# Reshaping a minibinder interface, edit by edit

The target is a bacterial protein acetyllysine N-acetyltransferase.

Target sequence: MAAEPSIDDLSILAMKTITPGKNENHLEEAVTKFRQARSAAALTGAGISVASGIADFRSPGGVWTVFSPDEYATLDVFLHNPHKAWKLYREMGRGLIGKKPSTGHRVLAELEKNGFLKGLITQNVDNLHQAAGSRNVFEIHGDHQHLHCLQCGHTVQVTEVHYRMAEVPACERCRYPYKPNVVLFGEQVRSLGQIEELLAGCDLLLVIGTSAGVYPAAGFPALVKDRGGLVYEFNRETALSAASYRRRDPLADYFFEGDLAVTLPLFGRAVLPD

Starting binder: MSKELIERLASADPEELIAELRRQIEESRGDPMLQAQFDHFLDEVERNGGDVKIELREFLDFLAQRLGR

Modelled complex:
């Protein structure tokens, strides 16, 4: 007797996959629905920046395989031992200096410019969405391209010297230790109110280069789906095909499978006018 | 904001964590953002057999911010 398929197996079968050059049968339908959306938004993660030369921190060989987040990435560690905290910050920062936007970043900026995206939420700290021309960008974890003084509020753009110097960089105005403008464990995520406003009106969410496993971003696809909206996933492998405690259907309605350097330009060319 | 909820979630074994998350999904029906977060985290816990230390820390930081405001 054949075993019954699991609920996850049924969810995968219901999801419409688009693979450039191999299976594009659902592309026209996905594009038509996207153009009809009243308010589309995007959620991006590390995957969109791989083509810019920025490694995913969670991947093998990434910074989290060397530094325990609990020991290095908390606000408490920064406040009480900034020298220890800066060992991590230098390692994270070295990979970000001088990087340029990918084609994927540029596609999203063009979609916004043409009125197809109301805004985007990024888990990334590299500022590359802004460098590509995106304007309505919510950096939920802040950025690693600026240093911020928690005592006086002074902010400077980070330089390679800050990441190479032996001393903890100190505020030019009050000499308090600088912290990168990133959200550490124990700090509040950024722009949560504005993100909630964006998502309250959102009827289509693009989920790009992320497993959406980081909170609160992890709940955003489900929030959009719970309101009857659509979710489009762009990734090498789907992370949004699973059923949930409350939902039998996959979170992703469409899955653009492959390298973002291929899938995002395909989507952009199909959506954007001549 | 309930400090007691955050402490219960932080110290729960996997079975206690699952039970508390199911309760919170029901109790958050009037807050779609919060409900979606509990729902997703429950799925994460169940798929990973409770091995969610990094995810739990991030989730608890979000709860502290959301419920404390």
């Amino acid at each position: 007797m054949a075993a019954e398929p699991s609920i996850d197996d049924l969810s995968i079968l219901a999801m419409k996959t688009i693979t450039p050059g191999k299976n594009e049968n659902h592309l026209e339908e996905a594009v038509t629905k996207f153009r009809q959306a009243r308010s589309a938004a995007a959620l991006t993660g590390a995957g969109i920046s791989v083509a810019s030369g920025i490694a995913d921190f969670r991947s093998p060989g990434g910074v989290w395989t060397v530094f325990s987040p609990d020991e290095y990435a908390t606000l408490d560690v920064f406040l009480h031992n900034p020298h220890k905290a800066w060992k991590l910050y230098r390692e994270m920062g070295r990979g970000l200096i001088g990087k340029k936007p990918s084609t994927g970043h540029r596609v999203l900026a063009e979609l916004e410019k043409n009125g197809f995206l109301k805004g985007l939420i990024t888990q990334n700290v590299d500022n590359l969405h802004q460098a590509a021309g995106s304007r309505n960008v919510f950096e939920i974890h802040g950025d690693h391209q600026h240093l911020h003084c928690l005592q006086c509020g002074h902010t400077v753009q980070v330089t390679e010297v800050h990441y190479r110097m032996a001393e903890v960089p100190a505020c030019e105005r009050c000499r308090y230790p600088y912290k990168p403008n990133v959200v550490l464990f124990g700090e509040q995520v950024r722009s949560l109110g504005q993100i909630e406003e964006l998502l309250a009106g959102c009827d289509l969410l693009l989920v790009i280069g992320t497993s959406a496993g980081v909170y609160p971003a992890a709940g955003f696809p489900a929030l959009v789906k719970d309101r009857g909206g659509l979710v489009y996933e762009f990734n090498r492998e789907t992370a949004l095909s699973a059923a949930s405690y409350r939902r039998r259907d996959p979170l992703a309605d469409y899955f653009f499978e492959g390298d973002l350097a291929v899938t995002l330009p395909l989507f952009g060319r199909a959506v954007l006018p001549d | 904001m309930s400090k007691e909820l955050i402490e219960r979630l932080a110290s729960a074994d996997p079975e206690e964590l699952i039970a508390e998350l199911r309760r919170q999904i029901e109790e958050s029906r009037g807050d779609p953002m919060l409900q979606a977060q509990f729902d997703h985290f429950l799925d994460e816990v169940e798929r990973n057999g409770g091995d969610v230390k990094i995810e739990l820390r991030e989730f608890l930081d979000f709860l502290a911010q959301r419920l404390g405001r």

Every structure and every effect on binding described here comes from computation, not experiment.

## The edges of the site

Problem: What happens to affinity for the target when L42→V is introduced into the binder?

Solution: Predicted affinity falls sharply, so the starting design remains the incumbent, the best design so far. Binder L42, on helix 3, rests against target Y245, whereas valine finds no lasting contact. Binder R22 and I25 also lose Y245, and I25 loses target R246. Leucine's longer reach probably helps hold this whole patch together.

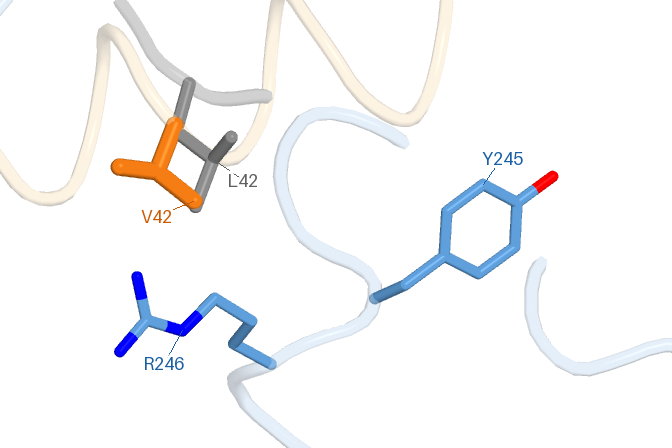
L42→V beside target Y245 and R246, with the old side chain gray, the new one orange and target residues blue. Each close-up shows one of several predicted models, with close polar atoms joined by dashes; the description keeps to bonds found in a majority of the models.

Problem: R66→L would impair recognition of the target. True?

Solution: Not true; predicted recognition stays about steady, and the edit is dropped. On helix 4, binder R66 forms a salt bridge with target E196, which leucine exchanges for nonpolar contact with target L192. Elsewhere, binder D43 gains a hydrogen bond to target S244, while binder R22 and I25 lose their contacts. The gains and losses may cancel.

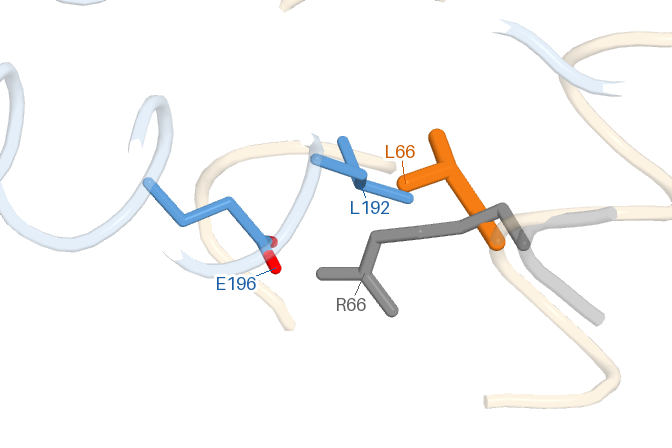
R66→L with target L192 and E196.

## Helices 3 and 4 side by side

Problem: Would H40→E with D61→S help or hurt the interaction with the target?

Solution: Hurt, and badly, the prediction says, so the incumbent stands. Binder H40 lies against target Y215 and A218 and hydrogen-bonds to the tyrosine, while binder D61 bonds to the backbone of target G186. The variant cannot be placed reliably on the target, so its contacts are unknown and neither edit can be singled out.

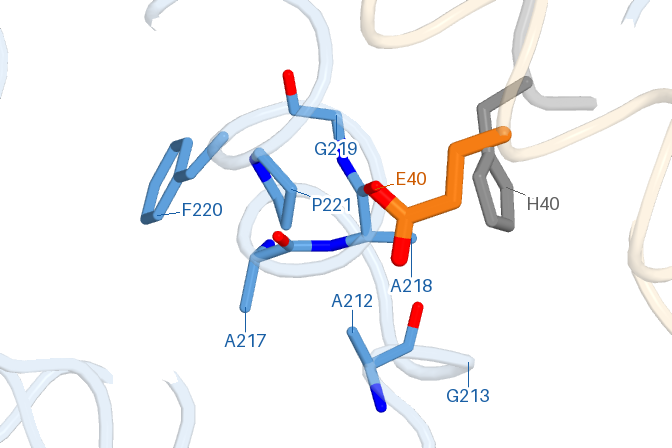
H40→E laid onto the incumbent's pose, near target A212, G213, A218 and G219.

Problem: Which direction does binding move with M33→E and E58→W?

Solution: Downward, in the model, and the pair is discarded. Binder M33 nestles among target E196, F220 and L223. Glutamate keeps L223 and pairs with target R227, but loses F220 and brings its negative charge close to E196. At binder position 58, tryptophan gives up a salt bridge to the target's R58 and spreads across target H141, F185, V214 and Y215. Binder R22 and I25 also disengage. Charge repulsion may contribute, but the edits are not separated.

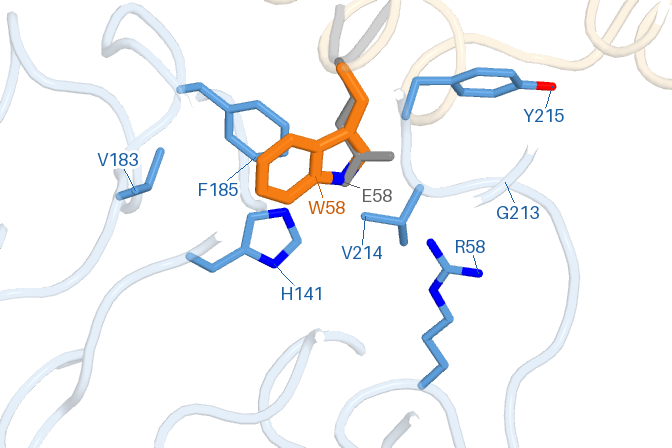
E58→W among target R58, H141, F185, V214 and Y215.

Problem: What happens to affinity when the binder receives D39→Y and Q65→K?

Solution: Computed affinity falls steeply, and neither edit is kept. Binder D39 forms a salt bridge with target R246 and hydrogen-bonds to its backbone and to target S244. Binder Q65 bonds to the backbone of target V189. Tyrosine removes a negative charge and lysine removes an amide, so either could disrupt this network, but the variant has no trustworthy pose to show which.

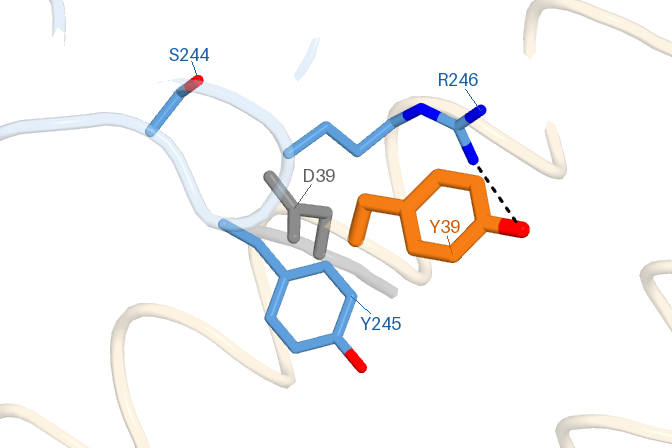
D39→Y beside target S244, Y245 and R246.

Problem: F41→V with E58→W would impair recognition of the target. True?

Solution: Not true; recognition is predicted to improve, and this variant becomes the incumbent. Like the phenylalanine it replaces, binder V41 touches target Y215 and hydrogen-bonds to it through its own backbone. Binder W58 loses glutamate's salt bridge to target R58, but keeps target F185 and adds V214 and Y215. A broad ring plausibly suits that largely aromatic surface. Still, the same tryptophan fares worse alongside M33→E, and the credit here belongs to the pair.

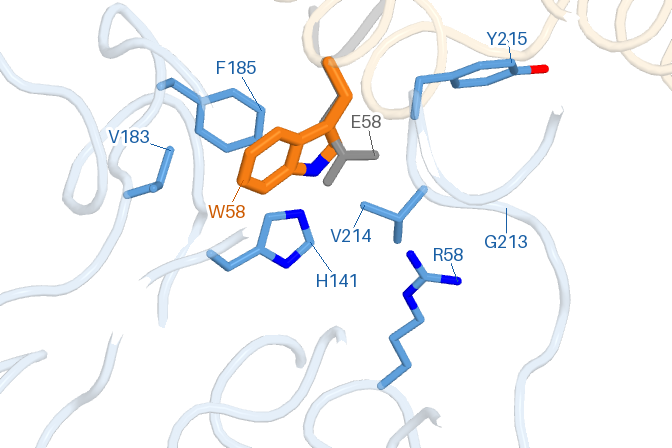
E58→W with target R58, H141, F185, V214 and Y215.

## Around target R246, E196 and F185

Problem: Would D39→E help or hurt the interaction?

Solution: Neither, really, as modelled, so aspartate stays. Both acids at binder position 39 lie against target R246 and form a salt bridge with it. The longer glutamate adds hydrogen bonds to target S244 and the R246 backbone, but approaches the negative charge of target D226, while binder Q65 slips off target L192. These effects may offset each other.

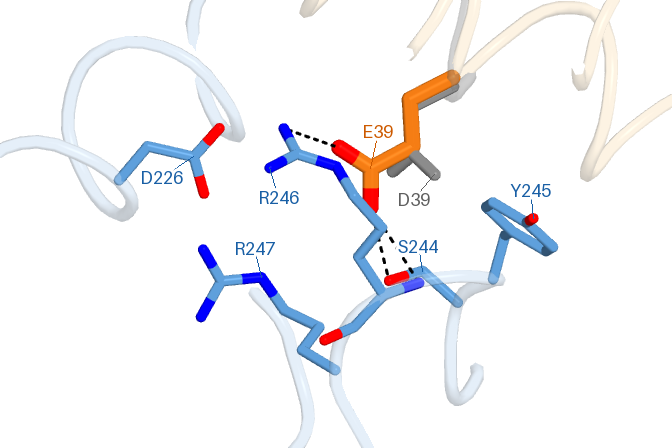
D39→E near target D226, S244 and R246.

Problem: Which direction does binding move with R66→Y?

Solution: Upward, by prediction, and Y66 joins V41 and W58 in the incumbent. The arginine's salt bridge to target E196 disappears, and tyrosine only grazes target L192 and E196. Binder M33 also loses touch with E196. The contacts do not explain the gain, though the leucine and tyrosine trials both suggest that this salt bridge is dispensable.

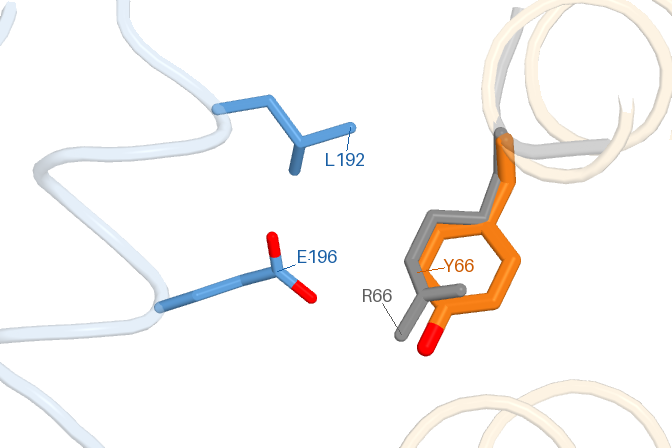
R66→Y beside target L192 and E196.

Problem: What happens to affinity when W58→Y is introduced?

Solution: Predicted affinity holds roughly steady, and the incumbent keeps tryptophan. Binder W58 now meets target H141, F185, V214 and Y215, and tyrosine retains all but H141. Either aromatic side chain appears able to cover the important part of this patch.

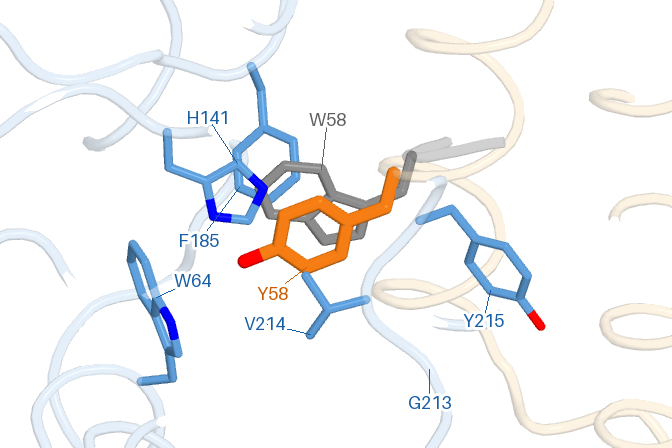
W58→Y among target H141, F185, V214 and Y215.

Problem: M33→F with R57→V would impair recognition of the target. True?

Solution: True; modelled recognition is impaired, and both edits are dropped. At binder position 33, phenylalanine keeps methionine's contacts with target F220 and L223 and adds L192, E196 and P216. On helix 4, however, valine scarcely reaches target F185, where arginine rests, and binder W58 loses target Y215. Either edit could be responsible, and wider contact at one position does not ensure a better interface.

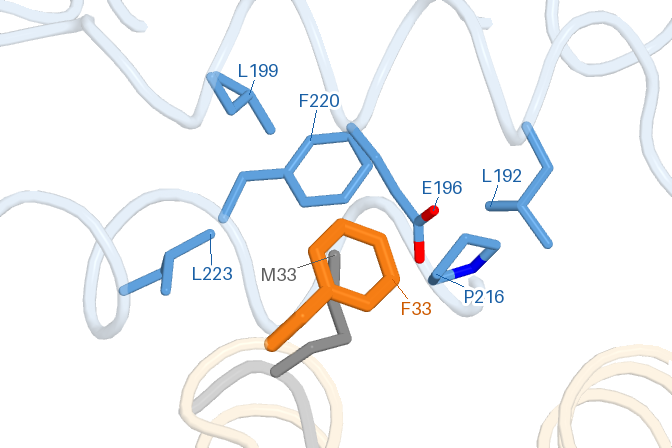
M33→F with target L192, E196, P216, F220 and L223.

## The contact face of helix 3

Problem: Would H40→S help or hurt the interaction with the target?

Solution: Help, according to the prediction, and S40 enters the incumbent. Binder H40 touches target A212, Y215 and A218, hydrogen-bonding to Y215 and the A212 backbone. Serine makes only a bond from its own backbone to Y215. Binder D39 and V41 lose hydrogen bonds, but binder E44 gains one to the backbone of target G213. The smaller side chain may let helix 3 settle more comfortably against this loop.

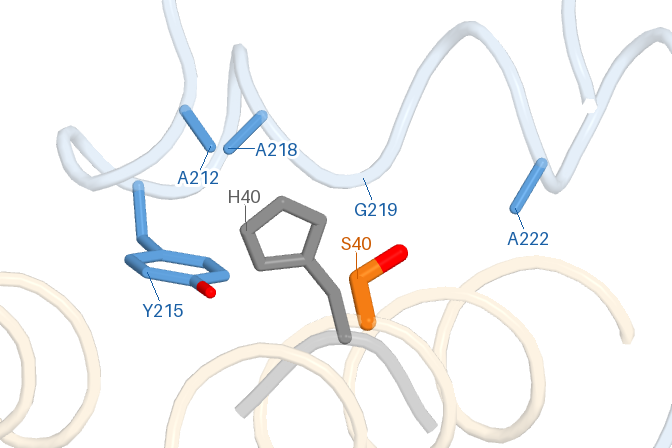
H40→S near target A212, Y215 and A218.

Problem: Which direction does binding move with A36→G?

Solution: Predicted binding moves downward, so alanine stays. The methyl group of binder A36 tucks against target A222 and L223, which glycine merely brushes. Binder Q37 also loses its packing against target G219, and binder E44 loses target A212. The missing methyl probably leaves a gap, and glycine's flexibility may loosen the helix.

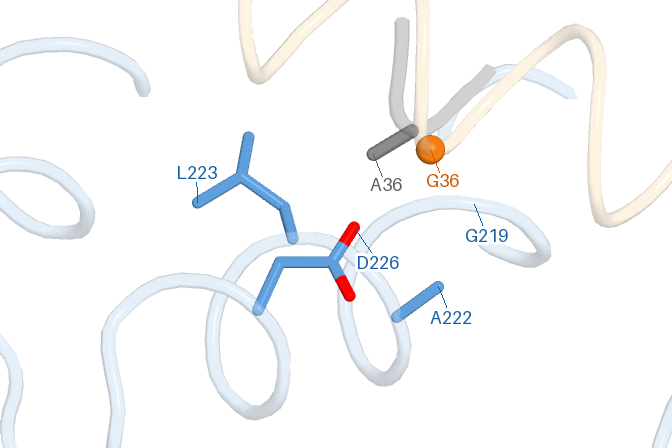
A36→G facing target G219, A222 and L223.

## Along the target's loops

Problem: What happens to affinity when Q65→E is introduced into the binder?

Solution: Expected affinity falls, and the incumbent keeps glutamine. Both residues, near the end of helix 4, touch target Q188 and hydrogen-bond to the backbone of target V189, but glutamate loses target L192. A neutral amide is probably easier than a charge to accommodate beside that leucine.

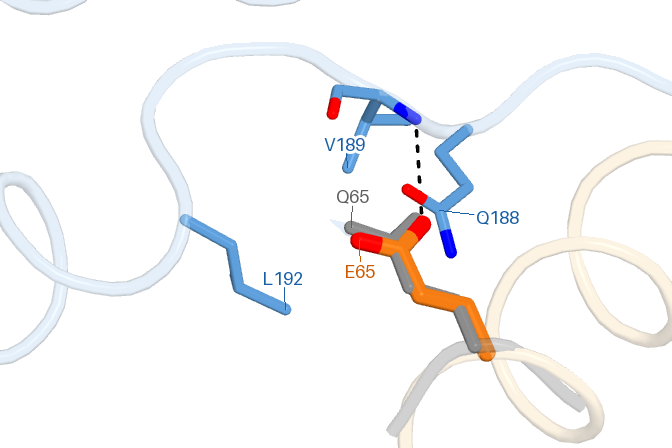
Q65→E beside target Q188, V189 and L192.

Problem: R57→P would impair recognition of the target. True?

Solution: True; predicted recognition suffers, and arginine stays. Proline still meets target F185, but binder W58 loses target H141, and binder E44 loses target A212 and G213. Proline lacks the backbone hydrogen that helical bonding needs, so it may distort helix 4 and displace other contacts.

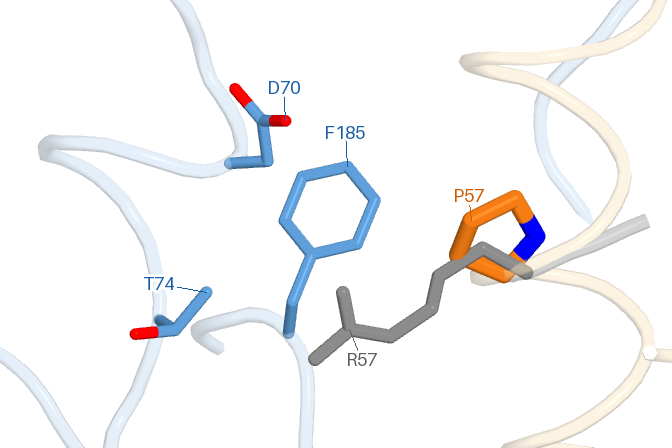
R57→P with target D70, T74 and F185.

Problem: Would D43→Y with F62→L help or hurt the interaction?

Solution: Hurt, severely in the model, and the incumbent stands. Binder D43 lies against target S244 and hydrogen-bonds to the backbone of target Y245, while binder F62 covers target L192 and P216. No dependable pose emerges for the variant. Tyrosine might crowd the loop, or leucine might underfill the nonpolar patch, but this trial cannot distinguish the two.

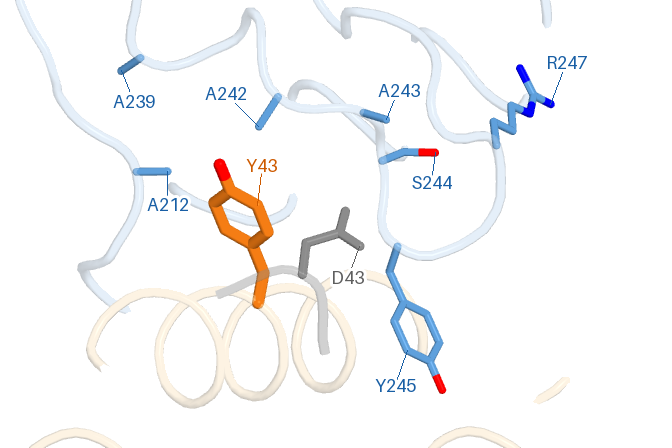
D43→Y near target A242, S244 and Y245.

## The whole interface

The best design carries H40→S, F41→V, E58→W and R66→Y. It is predicted to bind far better than the starting design, with a confidently modelled interface.

Final binder: MSKELIERLASADPEELIAELRRQIEESRGDPMLQAQFDSVLDEVERNGGDVKIELRWFLDFLAQYLGR

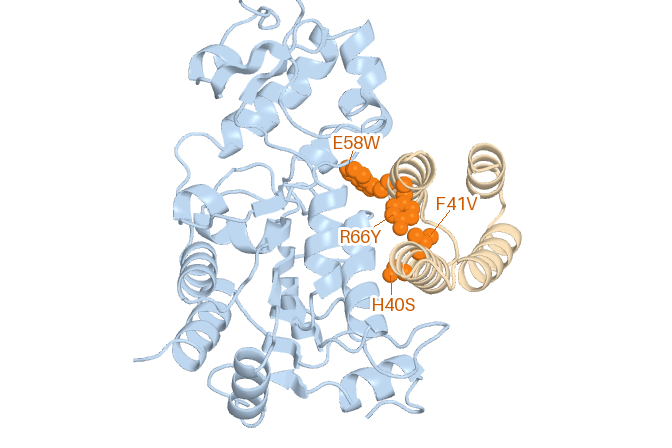
The final complex, with the target pale blue, the binder pale orange and side chains that differ from the start as orange spheres.

On binder helix 3, the predictions favor leucine at 42 to reach target Y245, alanine at 36 against target A222 and L223, and a small serine at 40 beside target Y215. Valine at 41 is favored together with W58. The best model also retains nonpolar M33 against target F220 and L223, acids at 39 and 43 along the target's S244–R246 loop, and Q37 and E44 bonding to the target's backbone.

On helix 4, they favor tryptophan or tyrosine at 58 over target F185, V214 and Y215, neutral glutamine at 65, and tyrosine at 66. Binder R57 stays against target F185, F59 against target Y215, and F62 against target L192 and P216, while binder D61 bonds to target G186 and binder R69 pairs with target E196.

The predictions argue against valine at binder position 42, glycine at 36, proline at 57 and a negative charge at 65. They also disfavor the paired edits tried at 40 and 61, 39 and 65, and 43 and 62, and both pairs that replace M33, without showing which edit in each pair carries the cost.